# Side-chain replacements in a minibinder against a Bacillus MerR-type protein

The target was an HTH merR-type domain-containing protein from Bacillus: MTTGDVKKVTGLTERTIRYYSELNLITPKRNNIGQIHLSRKDLLDLIKILNLKIVGKNFKFIGSLNLNELSIKDTSLQLDEMYNDLECVLISLNHLENSNDEDSILNALKLAHVVNDKYMMKRGYL

The starting design was a 67-residue minibinder: MSERAREFYTAWLEQLRAIERYLEAILAIFRAAGASEEEIERLRSLLRLVRKLIRFAEEERRRAERQ

Here is the predicted structure of the unmutated complex.
């Protein structure tokens, strides 16, 4: 898969893919005409990187990992935790649909804020 | 109150939309790599949930803007 193919399918820019290569997170190779190609292994490692980015890990943390020792399932299990947290937020907010009670609204916003902080700040700067 | 709510939803929407983009990218790569239907459906379920939250936050931000 070329970097152009990846961009068409995923929206990830060629600059982003080169950045991951510069961090030694993926090792794409050039073909005979100088096009950068991502192997199946590179695509699987890219999935691991994206799963970790979704749950708030920064590139310093990701760059310290050995992706070969980390399975896609390991990174996907972190997505399950995020799903459960976001589902709790949605349930809490749905209970407020017909509420005029300001305290109930503020409590739902506090829950959403706590879940947002869990995935943006706390996990992103380990 | 209204201003604080608007600021919260604006920041939250930025995060939710970033998560949506990453999930769309992962789903596309899973399909290209021949991932199982189970793995694809897990990502679809999470993406549907994120999209529901985006719609809710957009509506709440509009409500806060009118106040």
């Amino acid at each position: 898969m070329t970097t152009g193919d990846v961009k068409k399918v995923t929206g990830l820019t060629e600059r982003t893919i080169r950045y991951y290569s510069e961090l030694n997170l993926i090792t794409p190779k050039r073909n005979n005409i100088g096009q950068i190609h991502l192997s199946r292994k590179d695509l699987l490692d890219l999935i691991k990187i994206l799963n970790l980015k979704i749950v708030g890990k920064n590139f310093k943390f990701i760059g310290s990992l050995n992706l070969n020792e980390l399975s896609i399932k390991d990174t996907s299990l972190q997505l399950d935790e995020m799903y459960n947290d976001l589902e709790c937020v949605l349930i809490s907010l749905n209970h407020l649909e017909n509420s005029n009670d300001e305290d109930s609204i503020l409590n739902a916003l506090k829950l959403a804020h706590v879940v947002n902080d869990k995935y943006m700040m706390k996990r992103g700067y380990l | 109150m209204s201003e604080r709510a608007r600021e919260f939803y604006t920041a939250w929407l930025e995060q939710l939309r970033a998560i949506e983009r990453y999930l769309e990218a992962i789903l596309a790569i899973f399909r290209a790599a021949g991932a199982s239907e189970e793995e694809i459906e897990r990502l679809r379920s999470l993406l549907r949930l994120v999209r529901k939250l985006i719609r809710f936050a957009e509506e709440e931000r509009r409500r806060a803007e009118r106040q």

The binder laid two helices across a mostly helical site. Helix 1 ran from target Leu109 and Asn116, past the hydrophobic Ile54, Leu50 and Ile47, to Thr10 and Arg40. Helix 2 followed the target from Asp80 along Tyr83, Leu86 and Leu90.

All structures and binding effects here were computed, not measured, and may be mistaken. Each mutant was compared with its parent, the best design up to that point.

## The hydrophobic contacts and their charged rim

The first mutant combined Ile29Met in helix 1 with Leu53Trp in helix 2, and the calculation strongly disfavored it. In the parent, binder Ile29 nestled among target Thr10, Leu43, Leu46 and Ile47, while binder Leu53 rested on target Leu86 and Leu90. The mutant could not be placed reliably on the target. Crowding was a plausible cause, but neither replacement could be blamed individually.

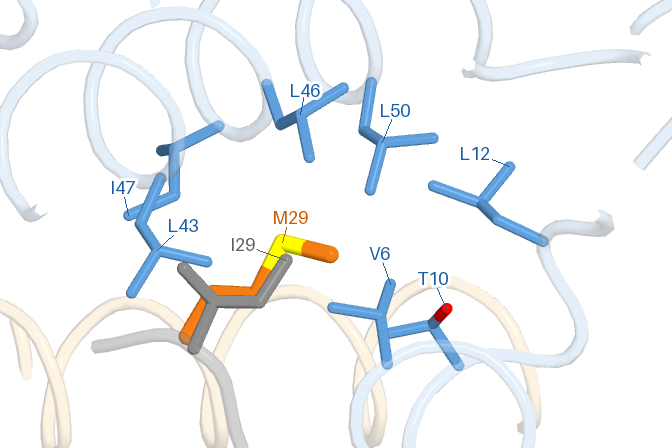
Ile29Met, with the old side chain in gray, the new one in orange, and target residues including Thr10, Leu43, Leu46 and Ile47 in blue. In every panel, a dashed line is a polar contact in that particular model; only those that persist from model to model count as bonds in the text.

Ser45Arg, in helix 2, was expected to help. The short serine had only grazed target Tyr83, whereas arginine lay against that ring and formed a salt bridge with target Asp80. A long, positively charged side chain probably suited this pairing of an aromatic residue and an acid. The mutant became the parent.

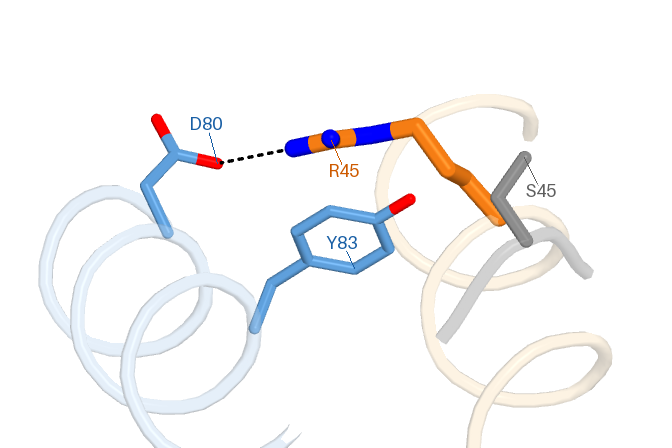
Ser45Arg beside target Asp80 and Tyr83.

Ala33Lys, at the end of helix 1, was expected to hurt. The alanine's backbone had hydrogen-bonded to target Arg40. With lysine, that bond disappeared and a positive charge sat close to the arginine, suggesting repulsion. Binder Ile29 and Phe30 also lost some packing, and the parent was kept.

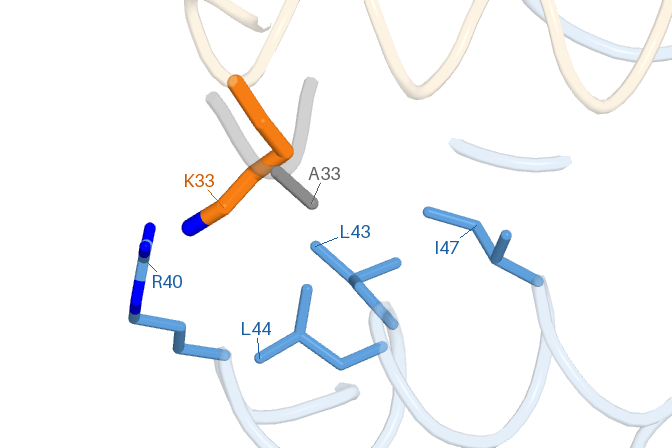
Ala33Lys with target Arg40, Leu43, Leu44 and Ile47.

Ala33Glu, at the same position, was neither favored nor disfavored. Glutamate preserved the backbone bond, formed a salt bridge with target Arg40 and leaned against target Leu43. However, the bridge between binder Arg45 and target Asp80 was lost, which may have offset those gains. The mutant was not adopted.

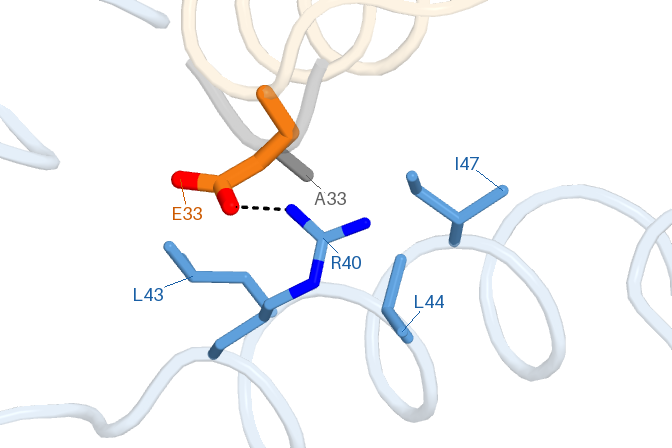
Ala33Glu with target Arg40, Leu43, Leu44 and Ile47.

Glu39Lys, early in helix 2, was disfavored by the calculation. Glutamate had touched target Ile72 and hydrogen-bonded to target Ser76, but lysine made no lasting contact, perhaps because its charged amine cannot accept a hydrogen bond. Binder Arg45 again lost its salt bridge, and the glutamate stayed.

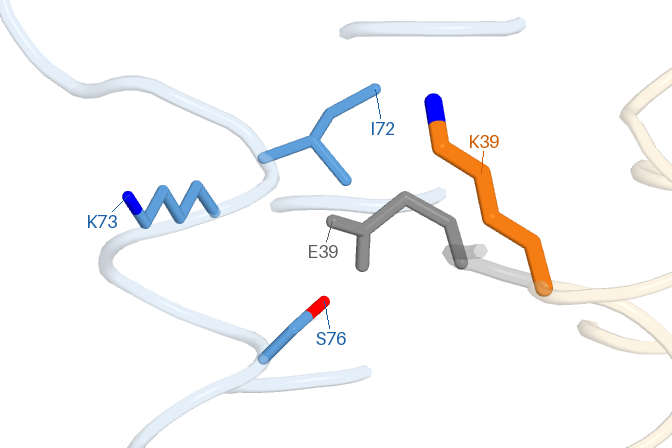
Glu39Lys near target Ile72, Lys73 and Ser76.

## The aromatic end of the interface

Trp12Tyr, in helix 1, was expected to make little difference. Tryptophan had covered target Val89 and Leu93 and hydrogen-bonded to target Asn116. Tyrosine gave up those interactions but packed against target Ala112 and Asn116, so a smaller aromatic ring apparently served about as well. The parent retained tryptophan.

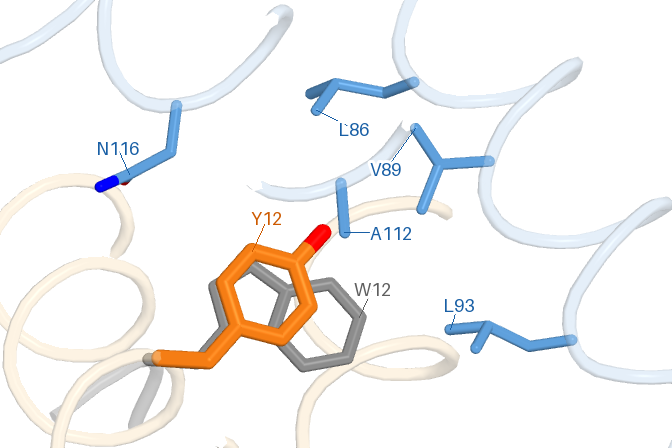
Trp12Tyr among target Val89, Leu93, Ala112 and Asn116.

The next mutant paired Tyr9Arg in helix 1 with Leu53Tyr in helix 2 and was expected to hurt greatly. Binder Tyr9 had lain on target Leu109, and binder Leu53 on target Leu86 and Leu90. No dependable model of the complex emerged, and the pair was dropped. Either a charge or a bulky, polar-tipped ring could have fitted poorly against these leucines.

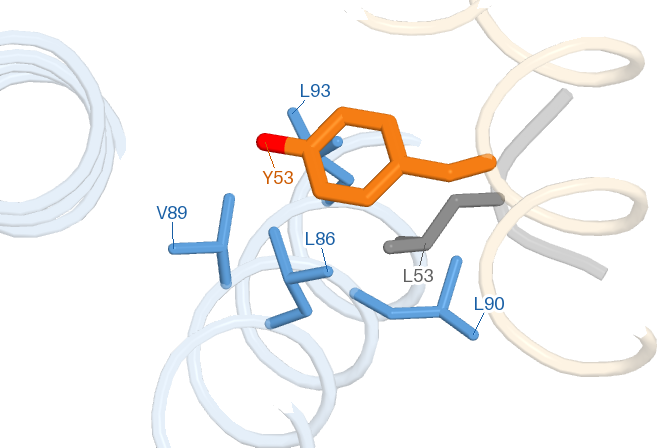
Leu53Tyr facing target Leu86, Val89, Leu90 and Leu93.

## Either side of the binder's turn

Ala33Glu together with Leu43Ile, in helix 2, was favored by the calculation. Binder Glu33 again bridged to target Arg40, and this time binder Arg45 kept its own salt bridge. Binder Leu43 had only brushed target Leu79, and isoleucine brushed both that residue and target Asn51. Since Ala33Glu alone had been neutral, Leu43Ile evidently mattered, by itself or in combination, although its faint contacts did not show why. Both replacements entered the parent.

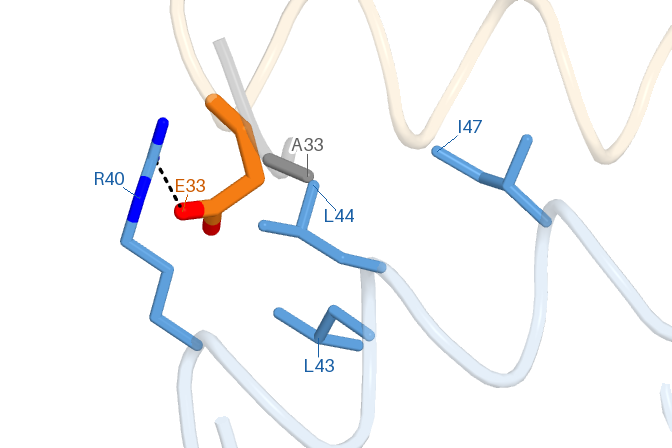
Ala33Glu beside target Arg40, Leu43, Leu44 and Ile47.

## Along helix 1

Ile19Met, midway along the helix, was expected to hurt. Isoleucine had made glancing contact with target Ile54, Met82 and Met121, while methionine settled against target Met82, and packing increased elsewhere too. The contacts did not explain the outcome. Isoleucine was retained.

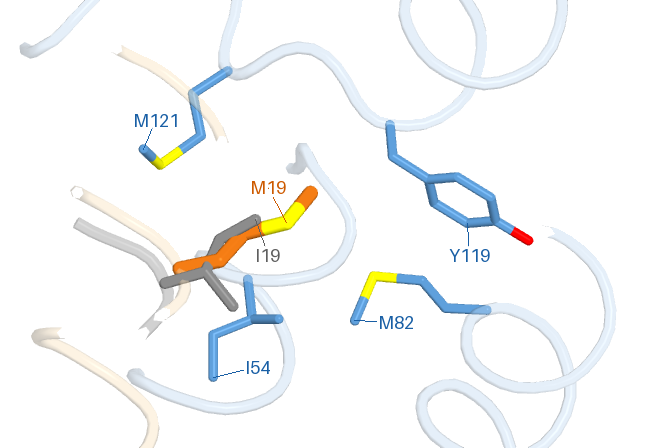
Ile19Met amid target Ile54, Met82, Tyr119 and Met121.

For Ala11Val, the calculation showed no real preference. Neither side chain engaged the target consistently, so the added hydrophobic bulk presumably had nothing to bury against. The parent was unchanged.

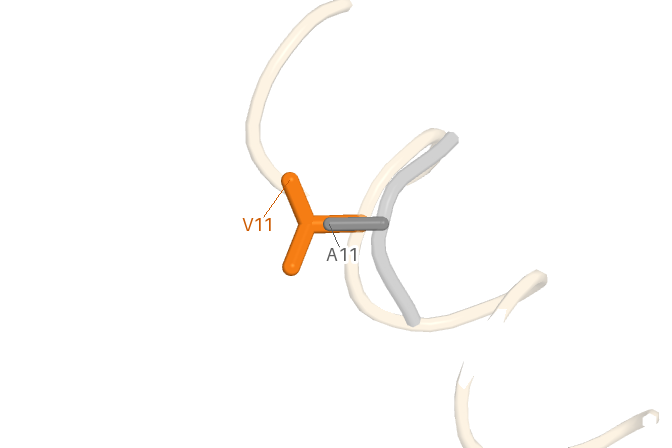
Ala11Val, with no target residue near enough to be drawn.

A mutant carrying Tyr9Trp and Leu23Trp was disfavored. Binder position 9 exchanged a light touch on target Leu109 for packing against target Leu93. Binder position 23 extended its reach from target Ile54 to Thr75, Leu79 and Met82 as well. Meanwhile, binder Trp12, Tyr22 and Ile26 lost contact with target Leu93, Met121 and Asn51, respectively. One or both large rings may have displaced their neighbors, and neither was kept.

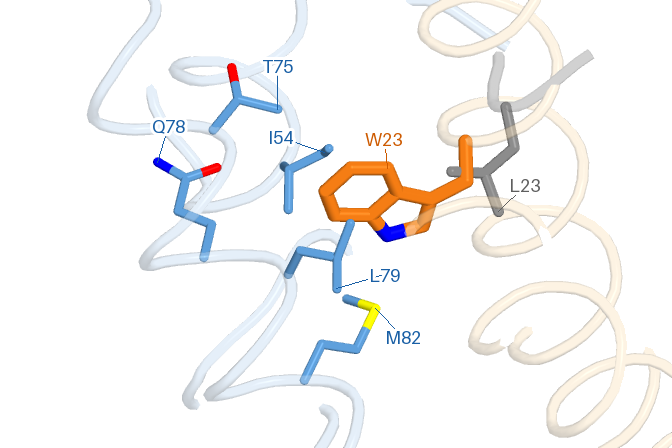
Leu23Trp with target Ile54, Thr75, Leu79 and Met82.

## Around the target's Gly11 loop

Ala25Gln, in helix 1, was expected to help. Alanine had reached only target Thr10, whereas glutamine also met Leu12 in the adjoining target loop. Binder Ala28 gained contact with target Thr10 too. The longer side chain probably covered this edge more fully while keeping a polar tip compatible with water. It was carried forward.

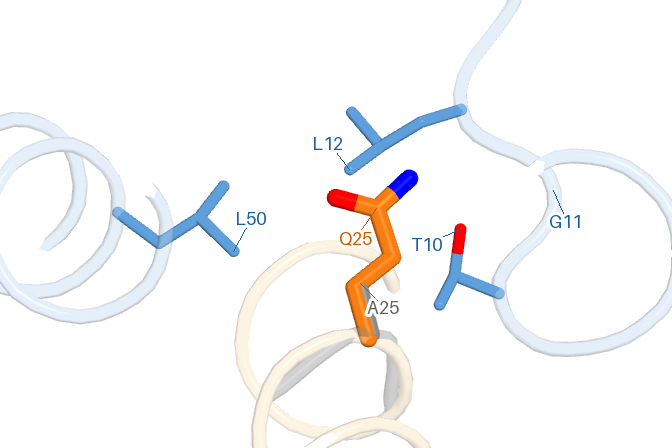
Ala25Gln near target Thr10, Gly11, Leu12 and Leu50.

Ala28Thr, one helical turn away, was favored by the calculation. Alanine had contacted target Val9 and Thr10, and threonine kept only the latter. Binder Gln25 shifted off target Thr10 and hydrogen-bonded to the backbone of target Gly11, while binder Glu33 lost its backbone bond and packing with target Arg40 but held the salt bridge. The benefit may therefore have been indirect, through the repositioned glutamine. This mutant became the parent.

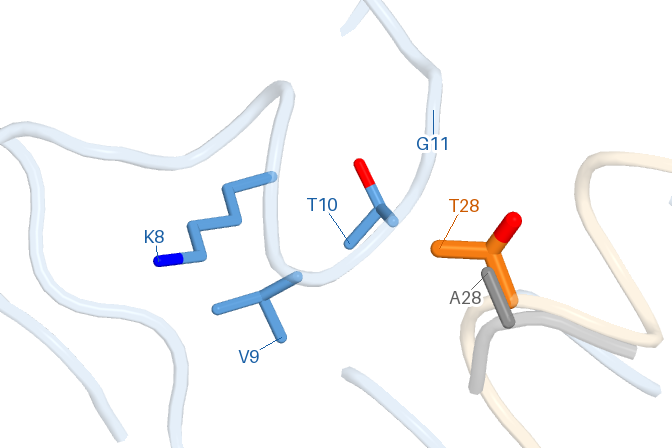
Ala28Thr alongside target Lys8, Val9, Thr10 and Gly11.

## The surfaces around target Leu90 and Ile54

Leu53Ala, in helix 2, was expected neither to help nor to hurt. Alanine still touched target Leu86 and Leu90, and binder Phe56 picked up contact with target Leu90 as binder Lys52 lost it. Leucine's full bulk thus seemed dispensable, possibly because neighbors compensated, but the parent kept it.

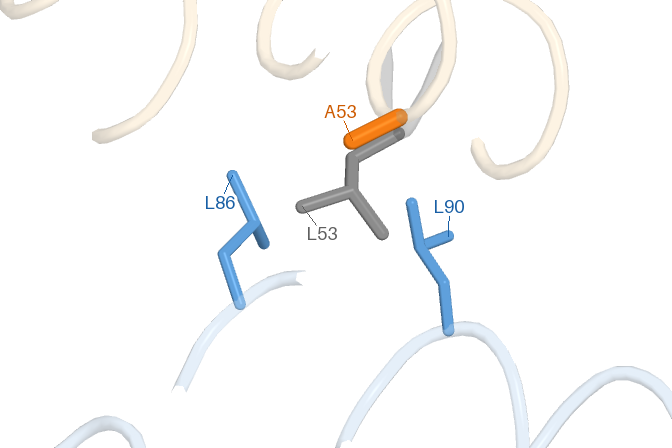
Leu53Ala opposite target Leu86 and Leu90.

Leu23Met, in helix 1, came out about level with the parent in the calculation. Both side chains rested on target Ile54, consistent with a spot that accepted either medium-sized hydrophobic residue. Leucine remained.

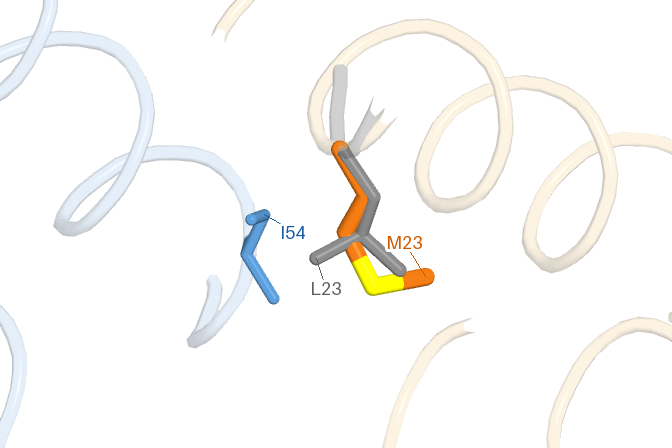
Leu23Met next to target Ile54.

Combining Tyr22Phe with Glu33Ala, both in helix 1, was expected to hurt. Phenylalanine stayed against target Lys53 and Ile54 but lacked the hydroxyl for tyrosine's hydrogen bond to the backbone of target Leu126. Alanine touched target Leu43 and Ile47 but could not replace the salt bridge to target Arg40. Either polar loss could have contributed, as could the reduced packing of binder Gln25 against the target loop. The parent was retained.

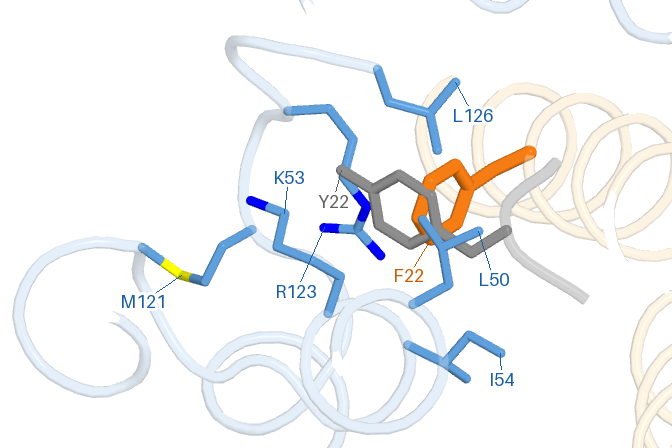
Tyr22Phe with target Leu50, Lys53, Ile54 and Leu126.

## The whole interface

The best design carried Ala25Gln, Ala28Thr, Ala33Glu, Leu43Ile and Ser45Arg, and the calculation strongly favored it over the start.

Its sequence was: MSERAREFYTAWLEQLRAIERYLEQILTIFRAEGASEEEIERIRRLLRLVRKLIRFAEEERRRAERQ

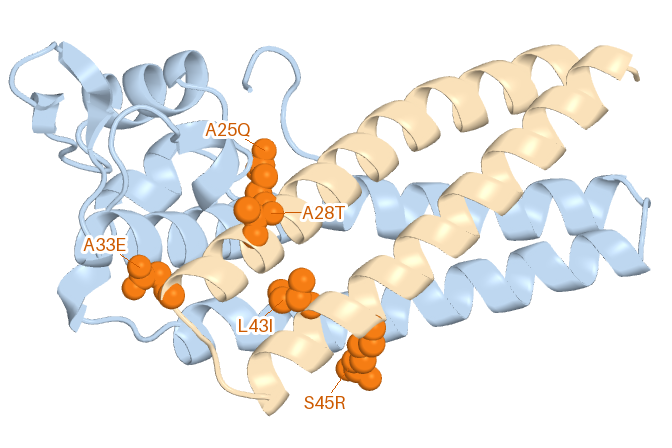
The final complex, with the target in pale blue, the binder in pale orange and side chains that differ from the start as orange spheres.

Overall, the predictions favored a hydrophobic face bordered by well-matched polar groups. In the model, binder Phe8, Trp12, Tyr22, Ile26 and Ile29 carried much of the packing along helix 1, as binder Leu46, Leu49 and Phe56 did along helix 2. The binder tolerated tyrosine at position 12, methionine at 23 and alanine at 53, while isoleucine was preferred to methionine at 19.

At the rim, the favored binder presented Arg42 and Arg45 to target Asp80, and Glu39 to target Ser76. It set Gln25 and Thr28 beside the target's Gly11 loop and offered Glu33 to target Arg40, a gain seen only when binder Ile43 accompanied it.

The predictions argued against lysine at binder positions 33 and 39, and against removing the Tyr22 hydroxyl and Glu33 charge together. Paired replacements also suggested caution with large rings at 23 and 53, methionine at 29, and arginine or tryptophan at 9, although none of these was tested alone.